The starting design is an antibody Fv that settles into no reliable modelled position on its target, the sensor protein CitS from Halalkalibacterium halodurans. All structures and binding outcomes here come from computation, not measurement.

Target sequence: AQTHEFSNKLNTISGFLQLGKIDEAVDFIQKERKIQQEWIHFFIERVNDPTVSAVLLGKISQAQELGIDVDIDPSSQLLTPLQERQQELLVTMIGNLLENAFDALLASGIENKKIYISFTDMGDDFIFEVEDNGPGIPPQLMESIFEEGFSTKEGTHRGFGLALVKKAVHELGGAIFLEEGELGGACFVLTIPKHE

Starting design: VH: EVQLVESGGGLVQPGGSLRLSCAASGFTFSRYAIHWVRQAPGKGLEWVARISWSGGYTRYADSVKGRFTISADTSKNTAYLQMNSLRAEDTAVYYCARGGFRYPLDYWGQGTLVTVSS VL: DIQMTQSPSSLSASVGDRVTITCRASQSIYSYVAWYQQKPGKAPKLLIYAASSLESGVPSRFSGSRSGTDFTLTISSLQPEDFATYYCQQYYSWPLTFGQGTKVEIK

The two are predicted to dock like this:
């Protein structure tokens, strides 16, 4: 999806240039840079780990390609240094939580797709929240959402991502919770102790 | 290529037992679940049971709980449905199908007929 | 349990006709609906998933739609090979449940 969207953007630029519409090509490039620059600026100020920043930026770009509106709580911060293992597993967990939200929103057929992200390091734990406005999780499916091995029908995105998240957070001494969100969908909360 | 092949159907008396097999190939089993769906003669489709390949997690329809057991042998790429205390209303063609968590039943076997009659 | 109420139970149509089959869920299931085609003596075949997504290899004359808890399968121009029984099915929550089926017959 991201490769296809990138190719479309290159074709648009090439089309403008082939038609001699140089100002339009420049305007298109500058618009794309501004959007990415706004997110980069946010992460430079709020996230001290470049690997976590890269995962979040990549997933936000992917969400845009999928027509999903992403909001990040403006008070979010991750300035406390991560241990190497914390960084490795946190990147995996964030990626899988966001992929789970993408899959739920795409399969549901909801028109106005939204994801809300928040994170903080202002207590004894790192806390990450990922909420969507999708179908949510009925009580009788609670055990099923952590089962390994399920693929989505739309592609290679896999339902076992939440099983991996549960494993990873447990390794860090933390926990994953499903909470009732303001958007009406699923709200997953990770808590990870800063020190073991 | 995804293939599902049922076997083990036949004639059995009420109260008897029968074990159905679903031989699977052509996909990564750990990414899917196997379901059993049955169809009584001239009737519609009724979901019976499912097993999560990777987790051994099972679910059953209320009509078969306590009497049927679904299982899988990953070394043989085969799922099983052990049917005990069979009743006349269990008479049906039994299909196995591939599915998963909020995933449609996208491939089906040819079915195997189970007849429960005295 | 989520009930899927399918209508009509049968219909007669001619080759070339537009055919519409409906299915109502007893609660919100979002778009977790599949449609299956079953010919006599054969296993069901997936046509539509996620209410409106066409399964690979299924002819484009088949389409699905959703309005709230009402779901529709449409065959835009009926062909001889489309005479079959059609089932809707929800896969939102356990137990999985099917509509009772719609038999499409030659007029």
């Amino acid at each position: 999806a991201q490769t296809h969207e990138f190719s479309n953007k290159l074709n648009t630029i090439s089309g403008f240039l082939q038609l001699g519409k140089i100002d339009e090509a420049v305007d298109f490039i500058q618009k794309e840079r501004k959007i990415q620059q706004e997110w980069i600026h946010f992460f430079i100020e709020r996230v001290n780990d470049p690997t976590v920043s890269a995962v979040l930026l990549g997933k936000i770009s992917q969400a845009q390609e999928l027509g999903i509106d992403v909001d990040i709580d403006p008070s979010s911060q991750l300035l406390t240094p991560l241990q190497e293992r914390q960084q490795e597993l946190l990147v995996t967990m964030i990626g899988n939580l966001l992929e789970n939200a993408f899959d739920a929103l795409l399969a549901s057929g909801i028109e106005n797709k939204k994801i809300y992200i928040s994170f903080t390091d202002m207590g004894d734990d790192f806390i990450f929240e990922v909420e969507d406005n999708g179908p949510g999780i009925p009580p009788q499916l609670m055990e099923s959402i952590f089962e390994e091995g399920f693929s989505t029908k739309e592609g290679t995105h896999r339902g076992f991502g939440l099983a991996l998240v549960k494993k990873a957070v447990h390794e860090l001494g933390g926990a994953i919770f499903l909470e009732e969100g303001e958007l009406g969908g699923a709200c997953f909360v990770l808590t990870i102790p800063k020190h073991e | 290529e995804v293939q599902l092949v049922e076997s083990g159907g036949g004639l059995v008396q009420p109260g008897g037992s029968l074990r159905l097999s679903c031989a699977a190939s052509g996909f990564t089993f750990s990414r899917y679940a196997i379901h059993w769906v049955r169809q009584a003669p001239g009737k519609g489709l009724e979901w019976v049971a499912r097993i999560s390949w990777s987790g051994g997690y099972t679910r059953y329809a209320d009509s078969v709980k306590g009497r049927f057991t679904i299982s899988a042998d990953t070394s043989k790429n085969t799922a099983y449905l052990q049917m005990n205390s069979l009743r006349a209303e269990d008479t049906a063609v039994y299909y196995c199908a591939r599915g998963g968590f909020r995933y449609p039943l996208d491939y089906w076997g040819q079915g195997t007929l189970v007849t429960v009659s005295s | 349990d989520i009930q899927m109420t399918q209508s009509p139970s049968s219909l007669s149509a001619s080759v070339g006709d537009r055919v519409t089959i409906t299915c109502r869920a007893s609660q919100s299931i979002y778009s977790y609906v599949a449609w299956y085609q079953q010919k006599p003596g054969k296993a069901p075949k997936l046509l539509i998933y996620a209410a409106s997504s066409l399964e690979s290899g299924v002819p484009s004359r088949f389409s699905g739609s959703r309005s709230g808890t009402d779901f529709t399968l449409t065959i835009s121009s009926l062909q001889p090979e489309d005479f079959a029984t059609y089932y809707c099915q929800q896969y939102y929550s356990w137990p999985l449940t099917f509509g009772q089926g719609t038999k499409v017959e030659i007029k």

Residues are numbered sequentially along each chain, not by an antibody scheme. Each variant is compared with the template, the best design so far.

## Variant 1

Is heavy-chain Arg31 to Asn, together with light-chain Ser31 to Lys, beneficial, detrimental or neutral? Neutral, with predicted binding as poor as before. Neither design docks convincingly, so there are no contacts to interpret for these CDR-H1 and CDR-L1 edits. The starting design remains the template.

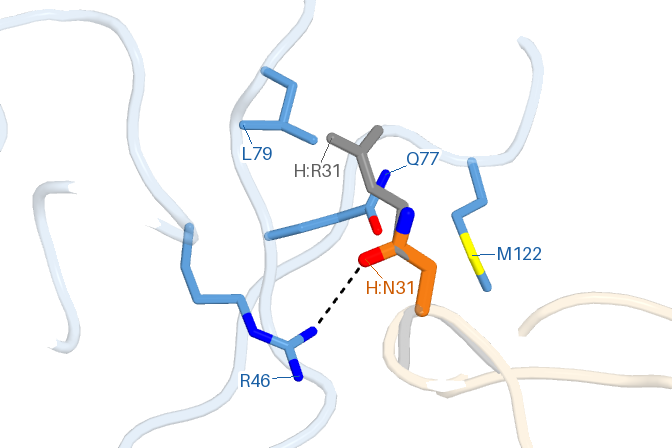
Heavy-chain Arg31 (gray) to Asn (orange) near target Arg46, Gln77 and Met122 (blue), with the old binder laid onto the new pose. These views use one predicted model apiece and draw its polar contacts as dashes; the discussion ignores those that don't recur across predictions.

## Variant 2

Does pairing heavy-chain Ala33 to Tyr with light-chain Glu55 to Gln damage the interface? No, predicted binding benefits greatly. The antibody now adopts a defined pose, in which Tyr33 of CDR-H1 hydrogen-bonds to target Asp73 and rests against Asp73 and Ser75. Light-chain Gln55, in CDR-L2, makes no lasting contact.

Tyrosine offers this polar loop a ring and a hydroxyl that alanine lacks, so it is the likelier cause, although neither edit is tested alone. Both enter the template.

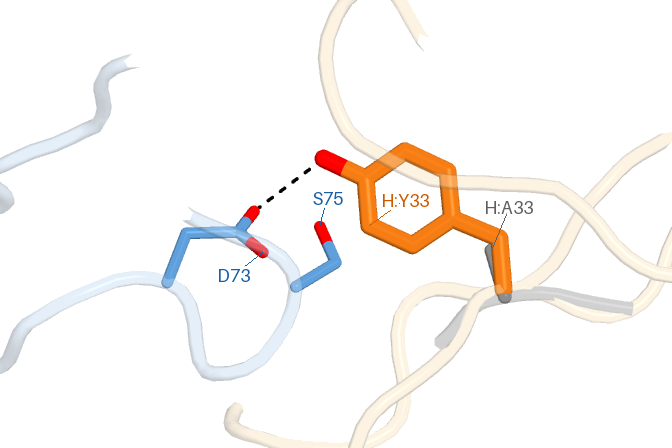
Heavy-chain Ala33 to Tyr beside target Asp73 and Ser75, with the old binder laid onto the new pose.

## Variant 3

Do heavy-chain Arg31 to Asn, Tyr33 to Ala and Ile34 to Met make a better binder? No, the prediction is for a far worse one. The defined pose disappears, along with Arg31's salt bridge to target Glu45 and Tyr33's hydrogen bond to target Asp73. Ile34 has no steady contact to lose. Removing two contacting CDR-H1 side chains plausibly explains the collapse, but the blame cannot be divided. The template stays.

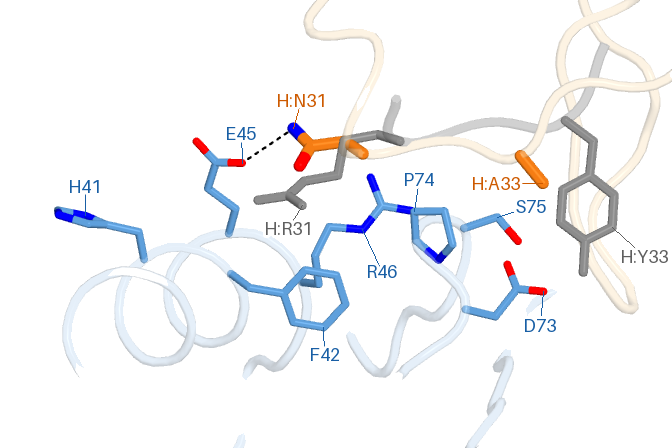
Heavy-chain Arg31 to Asn and Tyr33 to Ala, with target Phe42, Glu45, Arg46 and Asp73.

## Variant 4

What's the verdict on heavy-chain Tyr103 to Trp? Unfavourable, with weaker predicted binding. This CDR-H3 tyrosine lies against target Met122. Tryptophan keeps that contact, reaches target Arg46 and Gln77, and hydrogen-bonds to the Ser75 backbone.

Elsewhere, heavy-chain Arg31 stops packing against target Arg46, and heavy-chain Tyr57 loses a hydrogen bond to target Lys114, while other contacts form. The larger ring may shift the fit, but the contacts give no clear explanation. The edit is dropped.

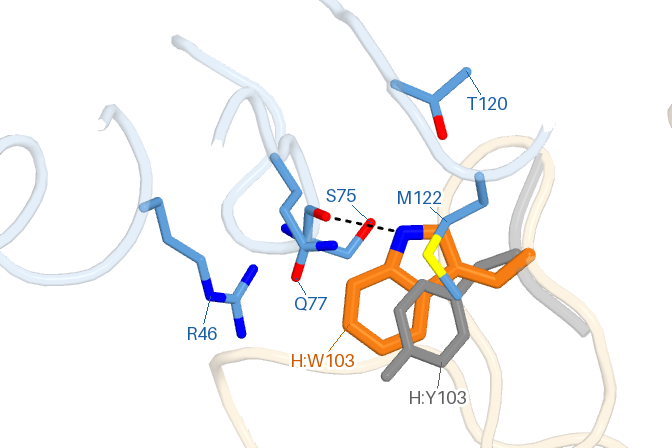
Heavy-chain Tyr103 to Trp among target Arg46, Ser75, Gln77 and Met122.

## Variant 5

How does the heavy-chain Phe101 to Tyr variant bind compared with the template? It is predicted to bind slightly more tightly. Either CDR-H3 ring lies across target Ser118, Phe119, Thr120 and Glu129, while its backbone bonds to target Ser75. Tyrosine adds a hydrogen bond to Glu129, which probably supplies the small gain, even though heavy-chain Tyr57 loses its bond to target Lys114. Tyr101 joins the template.

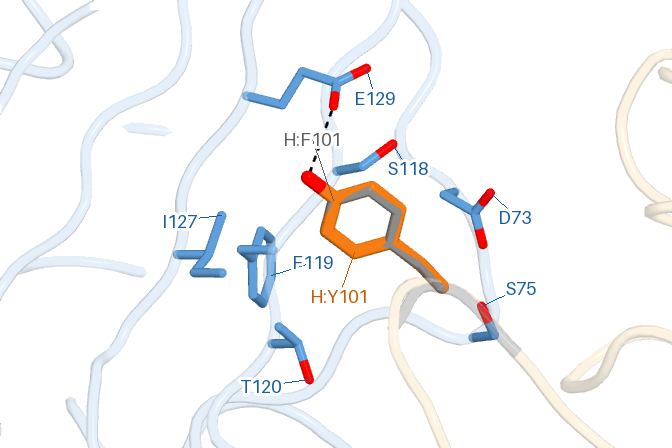
Heavy-chain Phe101 to Tyr, with target Ser118, Phe119, Thr120 and Glu129.

## Variant 6

Does heavy-chain Arg31 to Asp improve or worsen binding? It worsens predicted binding severely, leaving no reliable pose. Arginine pairs with target Glu45 and leans on Phe42 and Arg46. The positive charge of Arg46 might seem to invite an aspartate, but that short acidic side chain probably sacrifices the packing and repels Glu45. The template keeps Arg31.

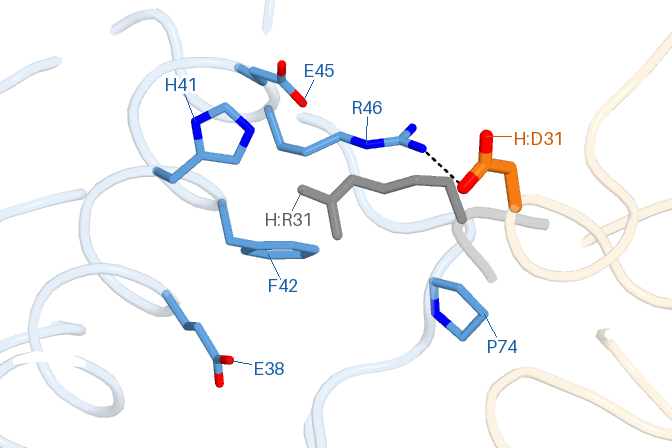
Heavy-chain Arg31 to Asp near target Phe42, Glu45 and Arg46.

## Variant 7

Are heavy-chain Tyr33 to His, Gly55 to His and Tyr103 to Trp together beneficial, detrimental or neutral? About neutral, as computed. His33 preserves the hydrogen bond to target Asp73. In CDR-H2, His55 meets target Asp71 and Tyr116, where glycine has no steady contact. Trp103 again reaches target Ser75 and Gln77, while heavy-chain Arg31 loses its packing against target Phe42 and Arg46. Gains and losses may cancel, and none of the edits is kept.

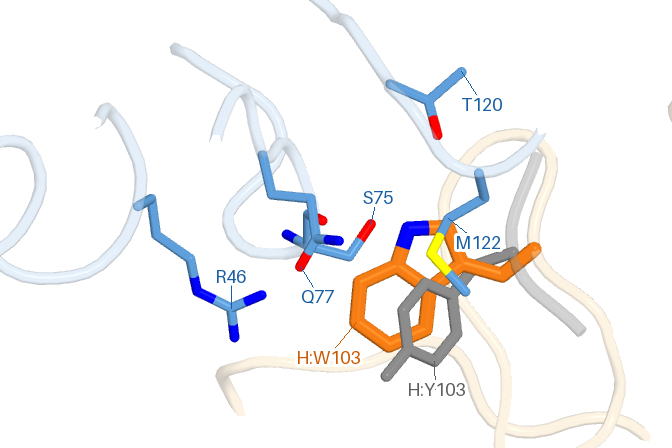
Heavy-chain Tyr103 to Trp, with target Ser75, Gln77 and Met122.

## Variant 8

Do heavy-chain Arg31 to Ser, Tyr33 to Ala and Tyr101 to Phe damage the interface? Yes, binding is expected to suffer badly. The edits remove the groups that bond to target Glu45, Asp73 and Glu129, respectively, and the antibody no longer docks convincingly. Since the Tyr101 hydroxyl alone makes only a slight difference, the CDR-H1 edits probably matter more. The template is unchanged.

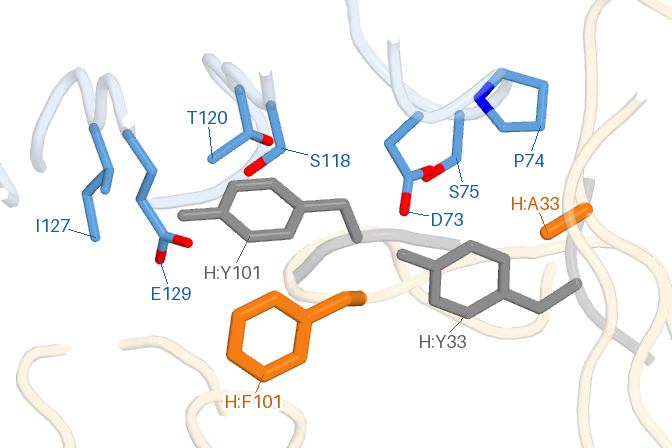
Heavy-chain Tyr101 to Phe and Tyr33 to Ala, with target Asp73, Ser75, Thr120 and Glu129.

## Variant 9

Does light-chain Ser53 to His make a better binder? No, it is predicted to be much the same. Neither residue at this CDR-L2 position holds a contact with the target, which probably explains the indifference, although some heavy-chain contacts rearrange. Serine stays.

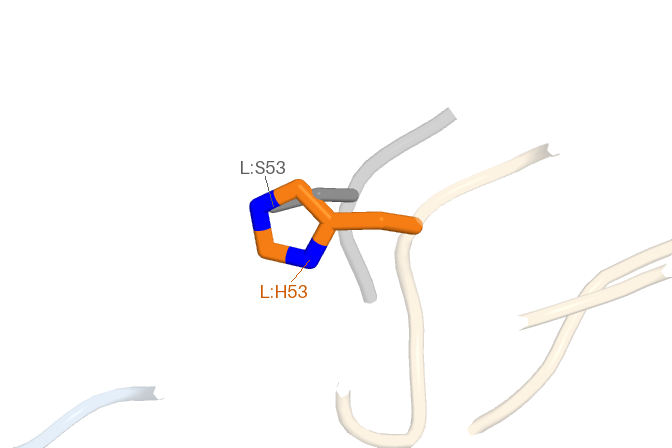
Light-chain Ser53 to His, with no target residue close enough to draw.

## Variant 10

What's the verdict on heavy-chain Tyr103 to Trp, now alongside Tyr101? Neutral, with predicted binding about unchanged. Tryptophan again adds the bond to the target Ser75 backbone and contact with Gln77, while light-chain Tyr30 loses contact with target Asp125. The earlier penalty is absent, so the effect seems to depend on context, but the extra contacts still bring no benefit. The edit is not kept.

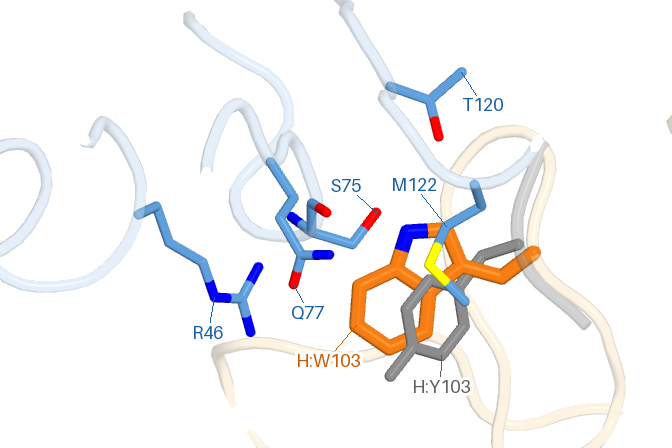
Heavy-chain Tyr103 to Trp beside target Ser75, Gln77, Thr120 and Met122.

## Variant 11

How does the heavy-chain Tyr103 to Gln variant bind compared with the template? It binds more tightly in the prediction. Glutamine retains the contact with target Met122 and adds a hydrogen bond to the Ser75 backbone.

Tryptophan makes that bond too, so the bond alone is not the explanation. A slimmer, flexible side chain may supply it without disturbing its neighbours. Gln103 enters the template.

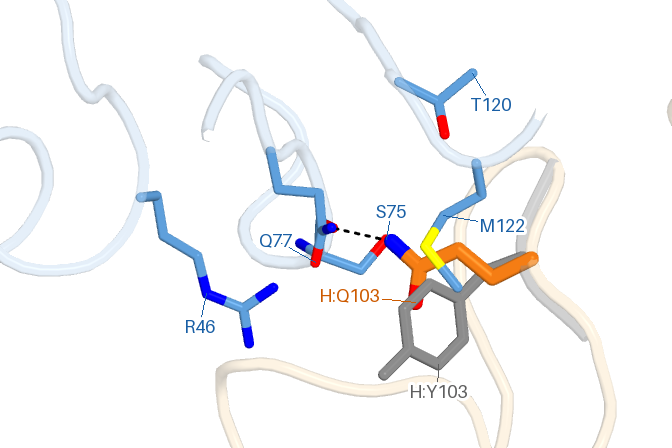
Heavy-chain Tyr103 to Gln beside target Ser75, Gln77 and Met122.

## Variant 12

Does light-chain Ser53 to His improve or worsen binding on this updated template? Neither; it looks neutral in the prediction. The position still has no lasting target contact, and shifts elsewhere, such as heavy-chain Arg59 gaining packing against target Glu182 as heavy-chain Tyr57 loses it, have little apparent net effect. The template stands.

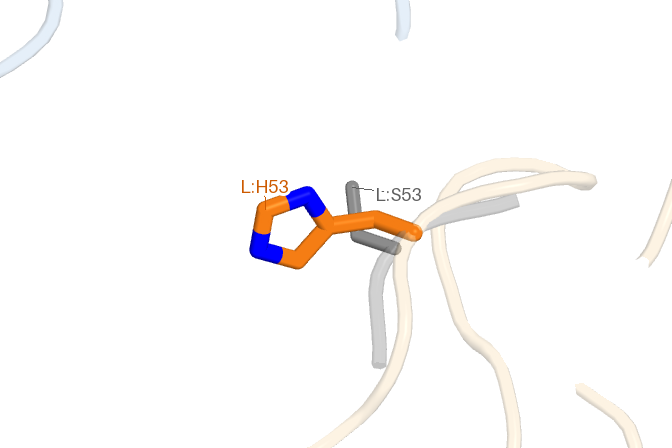
Light-chain Ser53 to His, with no target residue within drawing range.

## Variant 13

Are heavy-chain Tyr33 to His, Gly55 to His and Tyr101 to Phe together beneficial, detrimental or neutral? Detrimental to predicted binding. His33 bonds to target Asp73 and Ser75, and His55 to target Asp71. However, Phe101 cannot hydrogen-bond to target Glu129, and heavy-chain Arg31 loses packing against target Phe42 and Arg46. These losses may outweigh the new bonds, though no single edit can be blamed. All three are dropped.

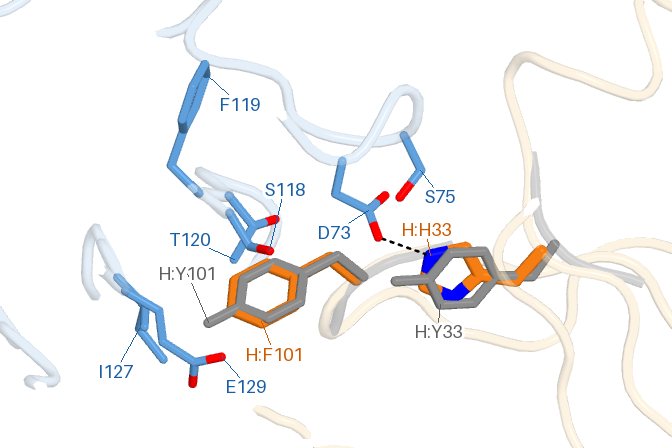
Heavy-chain Tyr101 to Phe and Tyr33 to His, with target Asp73, Ser75, Ile127 and Glu129.

## Variant 14

Does light-chain Tyr32 to Leu damage the interface? No, binding is expected to hold. This CDR-L1 tyrosine nestles against target Thr120, Met122, Gly123 and Ile127 and bonds to the Asp125 backbone, whereas leucine only grazes the patch. New hydrogen bonds, from heavy-chain Ser54 to target Asp71 and from light-chain Tyr92 to target Glu179, may compensate. The template keeps tyrosine.

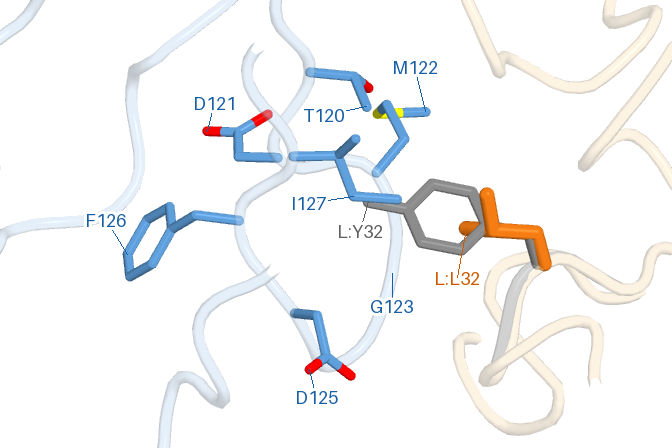
Light-chain Tyr32 to Leu, with target Met122, Gly123, Asp125 and Ile127.

## What CitS wants from a binder

The best design is variant 11, which carries heavy-chain Ala33 to Tyr, Phe101 to Tyr and Tyr103 to Gln, plus light-chain Glu55 to Gln. Its interface is confidently modelled, and it is predicted to bind far better than the start.

Final design: VH: EVQLVESGGGLVQPGGSLRLSCAASGFTFSRYYIHWVRQAPGKGLEWVARISWSGGYTRYADSVKGRFTISADTSKNTAYLQMNSLRAEDTAVYYCARGGYRQPLDYWGQGTLVTVSS VL: DIQMTQSPSSLSASVGDRVTITCRASQSIYSYVAWYQQKPGKAPKLLIYAASSLQSGVPSRFSGSRSGTDFTLTISSLQPEDFATYYCQQYYSWPLTFGQGTKVEIK

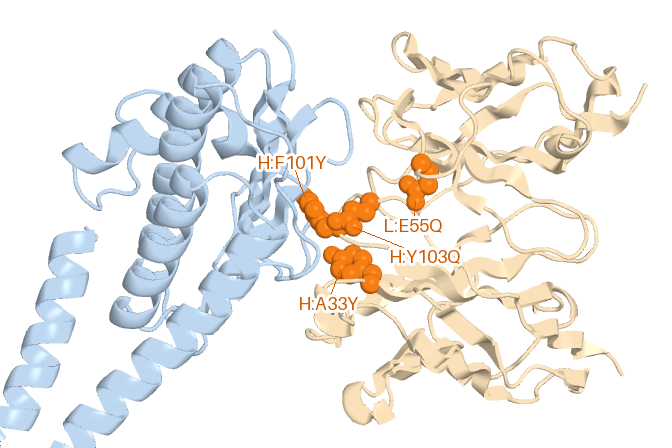
The whole final complex, with the target pale blue, the binder pale orange and side chains that differ from the start as orange spheres.

The predictions favor hydrogen-bond donors and positive charges facing the target's acidic residues. On the heavy chain, that means arginine at 31 for target Glu45, a hydrogen-bonding ring such as tyrosine at 33 for target Asp73 and, by a slight margin, tyrosine at 101 for target Glu129. At heavy-chain 103, glutamine suits the space by target Ser75 and Met122 better than either aromatic tried.

Other modelled contacts are untested by edits. Heavy-chain Arg50 and Arg59 pair with target Glu182, heavy-chain Arg102 pairs with target Glu129 and Glu179, and light-chain Tyr49 and Tyr91 lie against target Met122.

Light-chain positions 32 and 53 tolerate the edits tried, without gain. The predictions argue against aspartate at heavy-chain 31, against stripping heavy-chain Arg31 and Tyr33 together, and against adding bulk at heavy-chain 103 merely to touch more of the target.